# Designing a minibinder for a Chloroflexota insertion element protein

The target was an insertion element protein from Chloroflexota, or possibly one domain of it.

Target sequence: MSTPSQPEENIEDDPNEVAYEVKACARCRSTEIDRTEGFHPFGRWWCRSCDRAFMIPSLQIRILASHEMPPRSWHWE

Starting binder: SEEDELIRELIEFFEELLKEMEEFFKKYGDEEKAEKVLEEAWEDFEEAIKNNPRSAKFYLEELKEYFKEFNNYVEKKKKQ

Predicted structure:
């Protein structure tokens, strides 16, 4: 009888990965941004890292395993 | 190319948007603060296009949506 092995759940890589286009601060690239509900005169985005409003997010690629859910704080499509 | 045409359209739209915002804030708001924020917006725009020219359609759609909301804001201020 060969040695039994115990596969570790977090060692097996999922070969299926999903790429997300995530909105981020144009300057510091942080995904810690908020989209305001109403109009904001200097942009509808706020960067919590830079403490500033901005108009145009950067688009960043984030890769997750197919079984993972994007964080709720991300703004993605 | 199609991408070059989108980038040209985007730049023209953003320039018009910033001009409209500047004119509005001169009339109804804090001109000094607005000027600084709009300069920063232009710098962010240039960096975004430089780093992500393939995203020009996304940027254009985002700015068009903002402009619609800006126009609604302007109309509300005119009635106050």

Every structure and binding outcome described here was predicted by computation, and none was measured in an assay.

## 1. L63I

After L63I, the predicted interface was plausibly as stable as before. In the binder's third helix, isoleucine rested against target Ile56 just as leucine had, suggesting that either branched hydrocarbon suited the spot. The starting binder remained the best design so far.

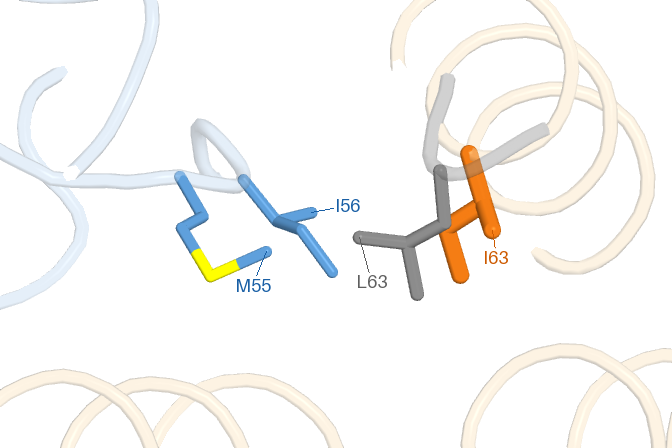
L63I beside target Met55 and Ile56, with the old side chain in gray, the new one in orange and target residues in blue. The close-ups each come from a single predicted structure, whose polar contacts are dashed; some don't hold up in repeat predictions, and the text doesn't count them.

## 2. V37I

For predicted binding, V37I was beneficial. Val37, in the binder's second helix, had touched target Phe42. Isoleucine, larger by one carbon, kept that contact and also reached target Pro41. Fuller coverage of this nonpolar loop may have helped, although contacts shifted elsewhere too. V37I was carried forward.

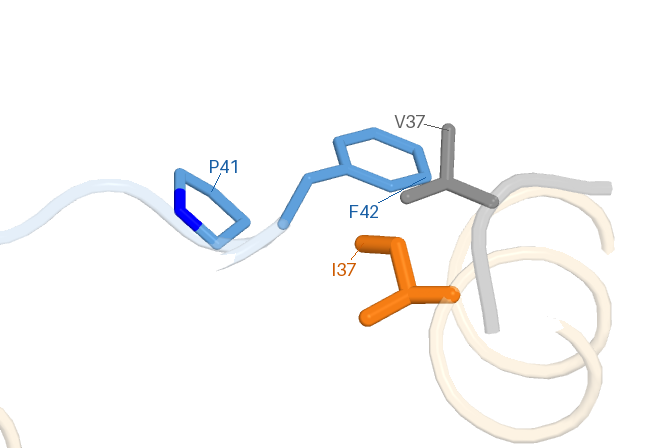
V37I next to target Pro41 and Phe42.

## 3. F25M and L63E

With F25M and L63E, modelled binding dropped. The binder could no longer be placed reliably on the target, leaving only the old contacts as clues. Its Phe25, in the first helix, had lain against target Phe39 and Pro41, and its Leu63 against target Met55 and Ile56. Losing the ring or putting a charge into a greasy patch could each have been costly. Neither substitution was kept.

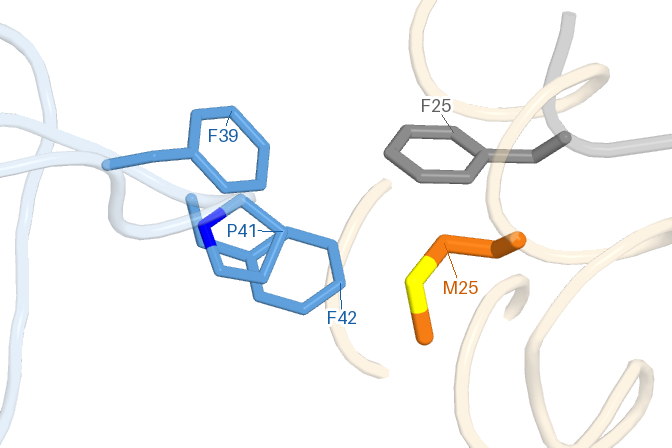
F25M with target Phe39, Pro41 and Phe42.

## 4. F58E and E62S

Following F58E and E62S, the binder was predicted to bind more weakly. No trustworthy bound arrangement emerged. In the third helix, Phe58 had covered target Lys23, Pro57 and Leu59, while binder Glu62 had formed a salt bridge with target Arg44 and a hydrogen bond with target Trp45. The variant gave up both side chains at once, so their roles could not be separated, and it was discarded.

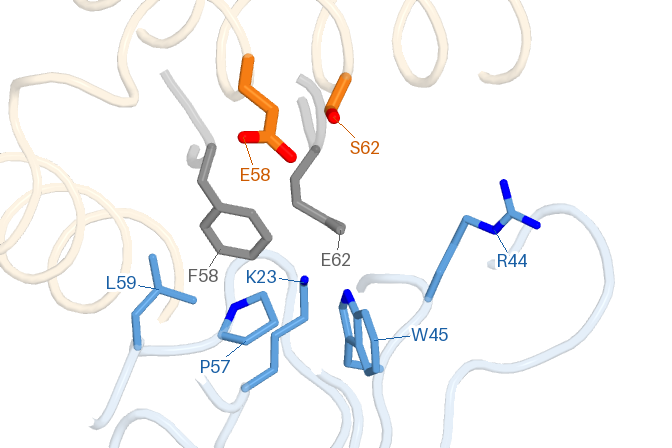
F58E and E62S among target Lys23, Arg44, Trp45, Pro57 and Leu59.

## 5. E40Q and E69S

For the variant with E40Q and E69S, predicted affinity rose relative to the best design so far. In the second helix, Gln40 preserved the contact with target Phe42 and added a hydrogen bond to the backbone of target Ala53. Glutamine can donate such a bond, which charged glutamate cannot.

In the third helix, Ser69 touched target Phe39 but gave up glutamate's salt bridge to target Arg44. The new hydrogen bond may have outweighed that loss, but neither substitution was tested alone. Both were carried forward.

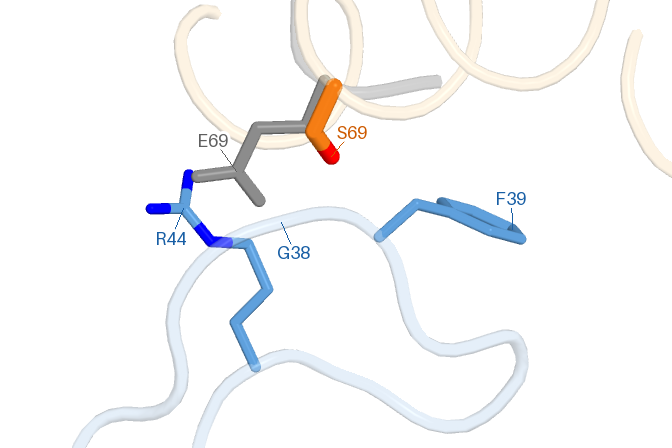
E69S near target Gly38, Phe39 and Arg44.

## 6. A48L

A48L made the binder stickier toward the target in the prediction. Ala48, in the second helix, had only grazed target Ile56 and Pro57, whereas leucine settled against target Ala26, Ile56 and Ser58. The larger side chain probably filled space that a methyl group had left open. This variant became the best design so far.

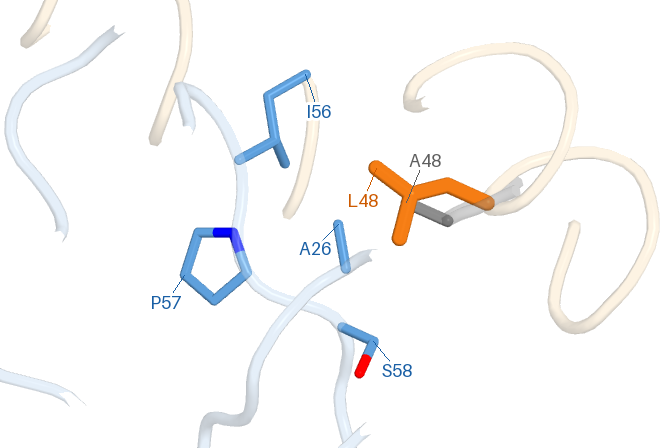
A48L with target Ala26, Ile56, Pro57 and Ser58.

## 7. F25L and E43L

After F25L and E43L, the modelled interface was plausibly far less stable. Binder Phe25 had touched target Phe39 and Pro41, and Glu43, in the second helix, had paired with target Arg27. Neither leucine found a lasting partner. Leucine has less reach than phenylalanine and no charge to offer arginine, so both losses may have counted. The pair was rejected.

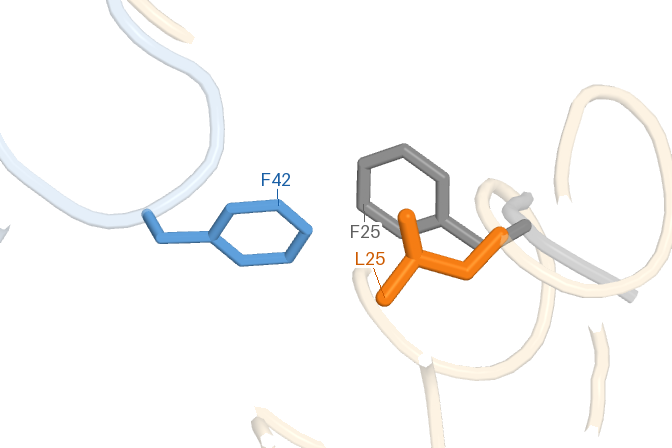
F25L and target Phe42, with the old binder superimposed on the new pose.

## 8. M21F

M21F was harmful to predicted binding. Met21, in the first helix, had fitted against target Phe39 and Met55, but phenylalanine merely brushed target Phe39 and Pro41. The binder's neighboring Phe25 also lost its hold on those last two residues. A rigid ring seemed to disturb a space that flexible methionine could adapt to, and Met21 stayed.

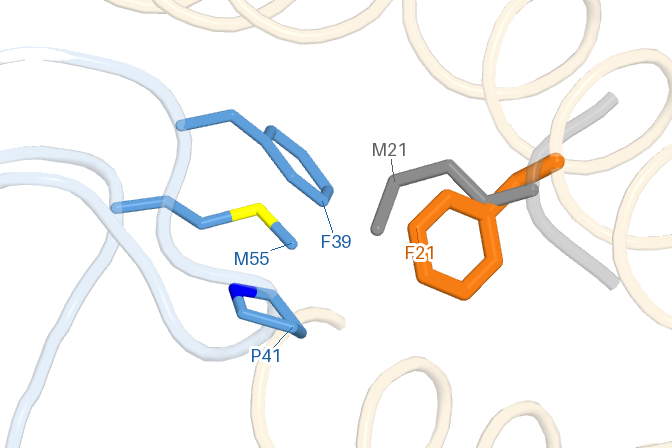
M21F beside target Phe39, Pro41 and Met55.

## 9. K36I and Y66T

When K36I and Y66T were tried, modelled binding dropped steeply. Position 36, in the second helix, touched target Phe42 with either side chain. Tyr66, in the third helix, had nestled against target Phe39, Gly43, Arg44 and Met55 while hydrogen bonding to the backbone of target His40 and Pro41. Threonine retained only the Met55 contact. That made Y66T the likelier cause, though it was not isolated, and both substitutions were dropped.

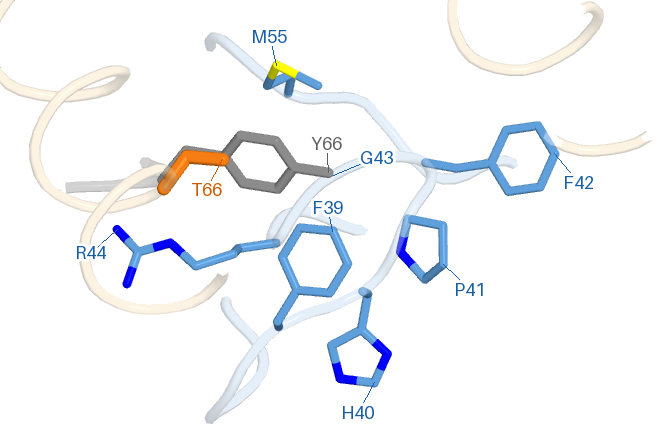
Y66T with the target loop from Phe39 to Arg44 and target Met55.

## 10. I37R

Following I37R, the binder was expected to bind about as strongly as before. Arginine still leaned on target Phe42, but it lost target Pro41 and brought a positive charge near target Arg52. The contacts did not clearly explain why this was tolerated, though binder Phe25 and Ala34 gained contacts with Phe42 that may have compensated. Reaching Pro41 from this position was apparently not essential. Ile37 stayed.

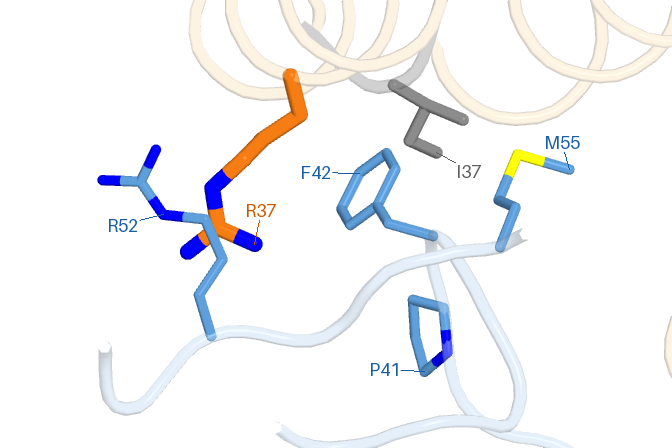
I37R among target Pro41, Phe42, Arg52 and Met55.

## 11. N51H

For the N51H variant, predicted affinity stayed about level with the best design so far. Asn51, in the second helix, had scarcely reached target Arg29, while histidine lay against it and formed a hydrogen bond. The bond may have done little more than replace interactions with water. N51H was not adopted.

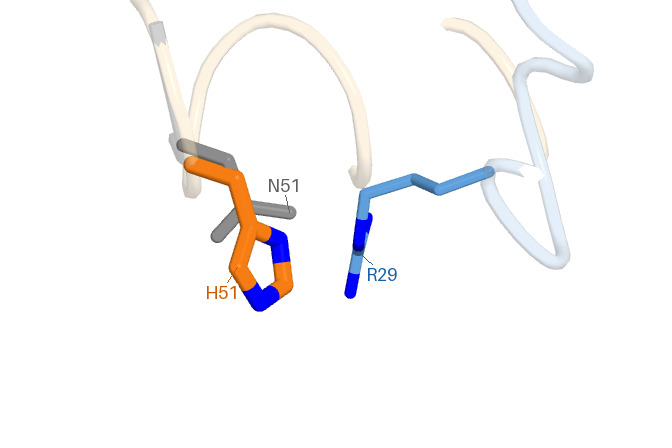
N51H next to target Arg29.

## 12. E47S and Y66W

Together, E47S and Y66W left the binder less sticky toward the target in the prediction. Position 47, in the second helix, made only glancing contact before and after. Binder Trp66 kept tyrosine's packing partners and its hydrogen bond to the backbone of target His40, but lost the one to target Pro41. The bulkier ring may have matched the loop less well, although removing an acid near target Arg29 could also have mattered. Neither was kept.

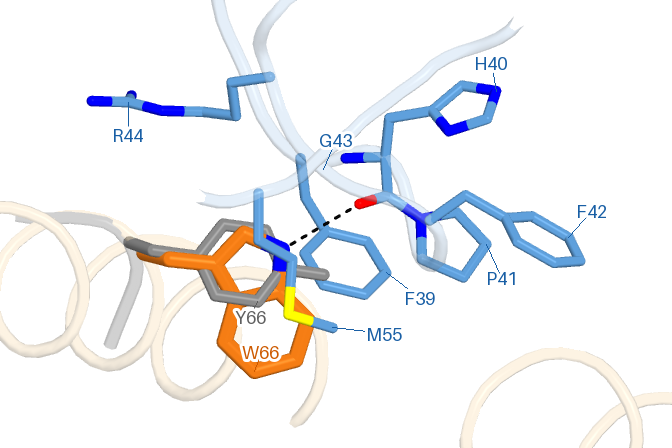
Y66W with target Phe39 through Arg44 and Met55.

## 13. S55E and S69A

After S55E and S69A, the computed interface was plausibly less stable. In a binder loop, Glu55 made firmer contact with target Leu59 than serine had, but sat close to target Glu21. Binder Ala69 touched target Phe39 and Arg44 just as Ser69 had. Repulsion between the glutamates was a reasonable explanation, though the lost hydroxyl at position 69 could not be ruled out. The variant was set aside.

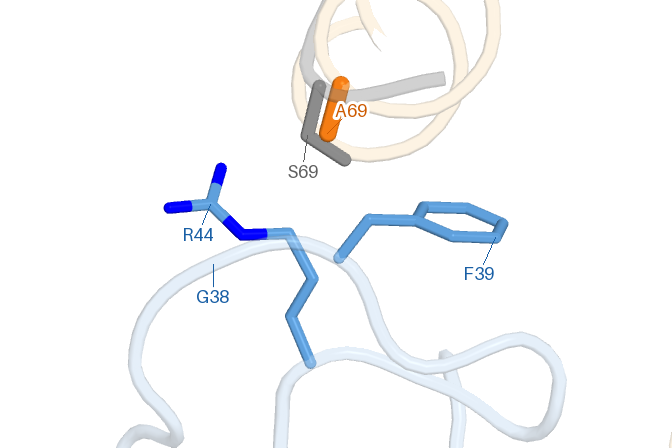
S69A near target Gly38, Phe39 and Arg44.

## 14. Y66L

For predicted binding, Y66L was harmful. Leucine still touched target Phe39 and Met55, but it lost target Gly43 and Arg44, and its side chain could form no hydrogen bonds to the loop's backbone. This variant isolated binder position 66 and suggested that being hydrophobic was not enough there. Tyr66 stayed.

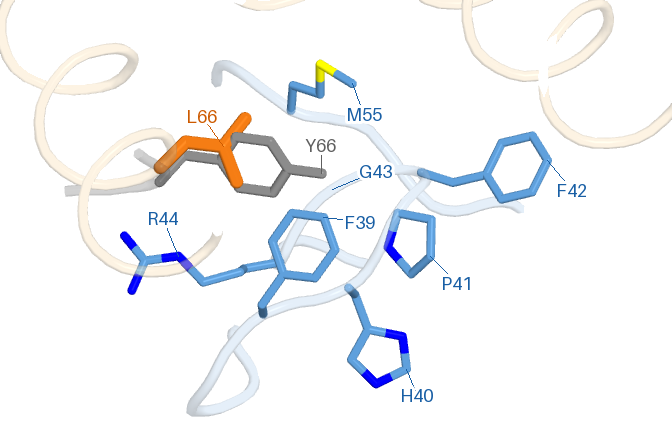
Y66L beside target Met55 and the loop from Phe39 to Arg44.

## 15. N52E and S69E

With N52E and S69E, modelled binding rose. Asn52, in the loop between the binder's second and third helices, had only skimmed target Leu59. Glutamate formed a salt bridge with target Arg29 and hydrogen bonds with target Ser58 and the Leu59 backbone.

Binder position 69 returned to its original glutamate, now pairing with target Arg35 and Arg44. Both acids met positively charged partners, so either or both could have supplied the gain. The pair was carried forward.

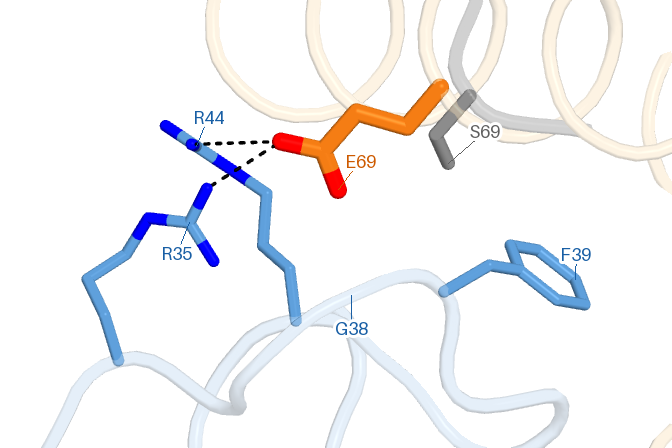
S69E among target Arg35, Gly38, Phe39 and Arg44.

## 16. F14H and F25Y

Following F14H and F25Y, the binder was predicted to bind about as strongly as before. In the first helix, Phe14 had been only faintly in touch with target Met55 and Ile56, and histidine made no consistent contact. Binder Tyr25 held on to target Pro41 but not Phe39. Position 14 probably had little to lose, while position 25 remained aromatic. The best design so far was unchanged.

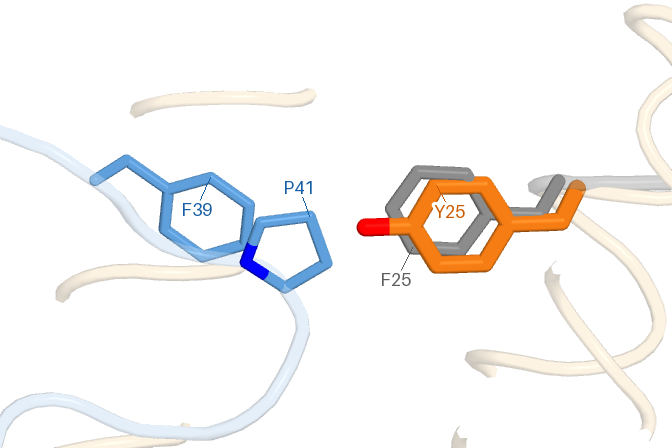
F25Y next to target Phe39 and Pro41.

## 17. L48V and Y66T

For the variant with L48V and Y66T, predicted affinity fell far below that of the best design so far. Binder Val48 retained target Ala26 and Ser58 but no longer reached Ile56. Binder Thr66 again touched only target Met55. Both variants containing Y66T had fared very poorly, which strengthened the case against threonine, although each carried another substitution. Leu48 and Tyr66 stayed.

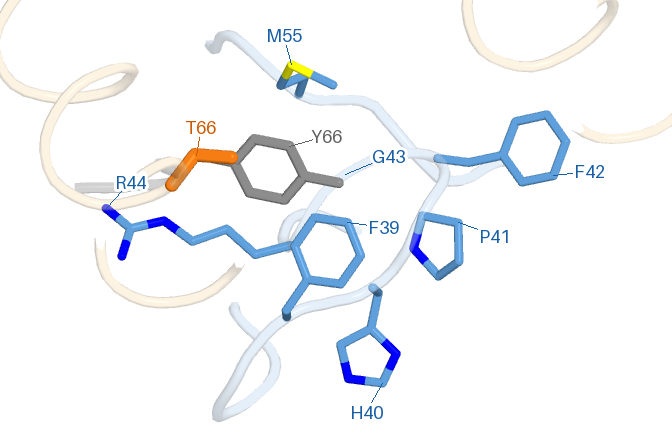
Y66T alongside target Phe39 through Arg44 and Met55.

## 18. E43L and L63D

E43L and L63D made the binder far less sticky toward the target in the prediction. Its placement was too uncertain to reveal new contacts. E43L removed the binder acid that had paired with target Arg27, and L63D put a charge where leucine had met target Met55 and Ile56. Burying an unpaired acid is usually costly, but either change could have contributed. Both were rejected.

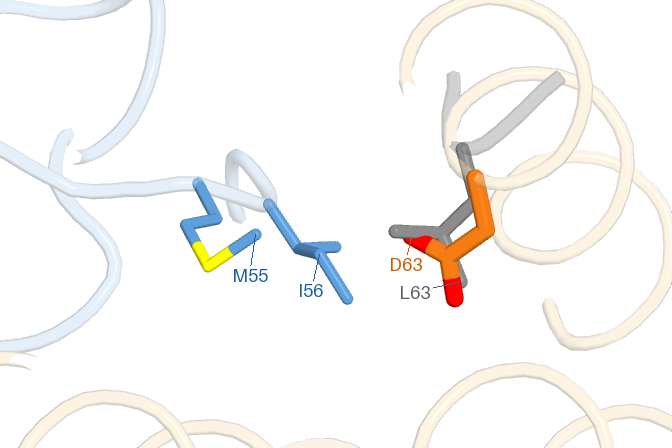
L63D with target Met55 and Ile56.

## The resulting design

The best design overall was variant 15, which was predicted to bind far better than the starting binder and had a confidently modelled interface. It carried V37I, E40Q, A48L and N52E, with position 69 back at its original glutamate.

Final binder: SEEDELIRELIEFFEELLKEMEEFFKKYGDEEKAEKILEQAWEDFEELIKNEPRSAKFYLEELKEYFKEFNNYVEKKKKQ

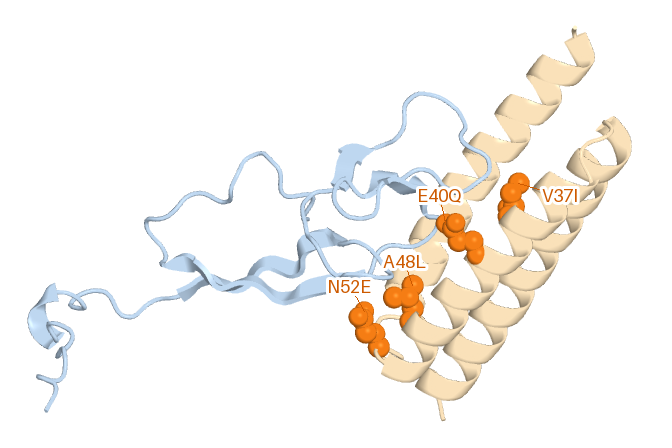
The whole final complex, with the target in pale blue, the binder in pale orange and side chains that differ from the start as orange spheres.

## What this target wanted from a binder

The predictions most clearly favored tyrosine at binder position 66, where it combined ring packing with hydrogen bonds to the backbone of the target's Phe39 to Arg44 loop. Around that loop, they favored flexible methionine at binder position 21 and an aromatic ring at 25. At 37, isoleucine beat valine, and arginine did about as well as isoleucine.

Against the target's nonpolar patch at Met55 and Ile56, the predictions favored leucine over alanine at binder position 48 and accepted leucine or isoleucine at 63. Binder Phe58 covered the adjoining target Pro57 and Leu59, though it was never changed alone.

Around these patches, the favored design met the target's basic side chains with acids at binder positions 43, 44, 52, 62 and 69, and reached the target backbone with Gln40. That evidence was less direct, since it came from paired substitutions or, for Asp44, from contacts alone.

The predictions argued against replacing binder Tyr66 or putting phenylalanine at 21. More tentatively, they disfavored acids at 55, 58 and 63, and removing those at 43 and 62. Negative charge appeared to suit the binder where a target arginine or lysine could pair with it, and to be costly against nonpolar surface or beside another acid.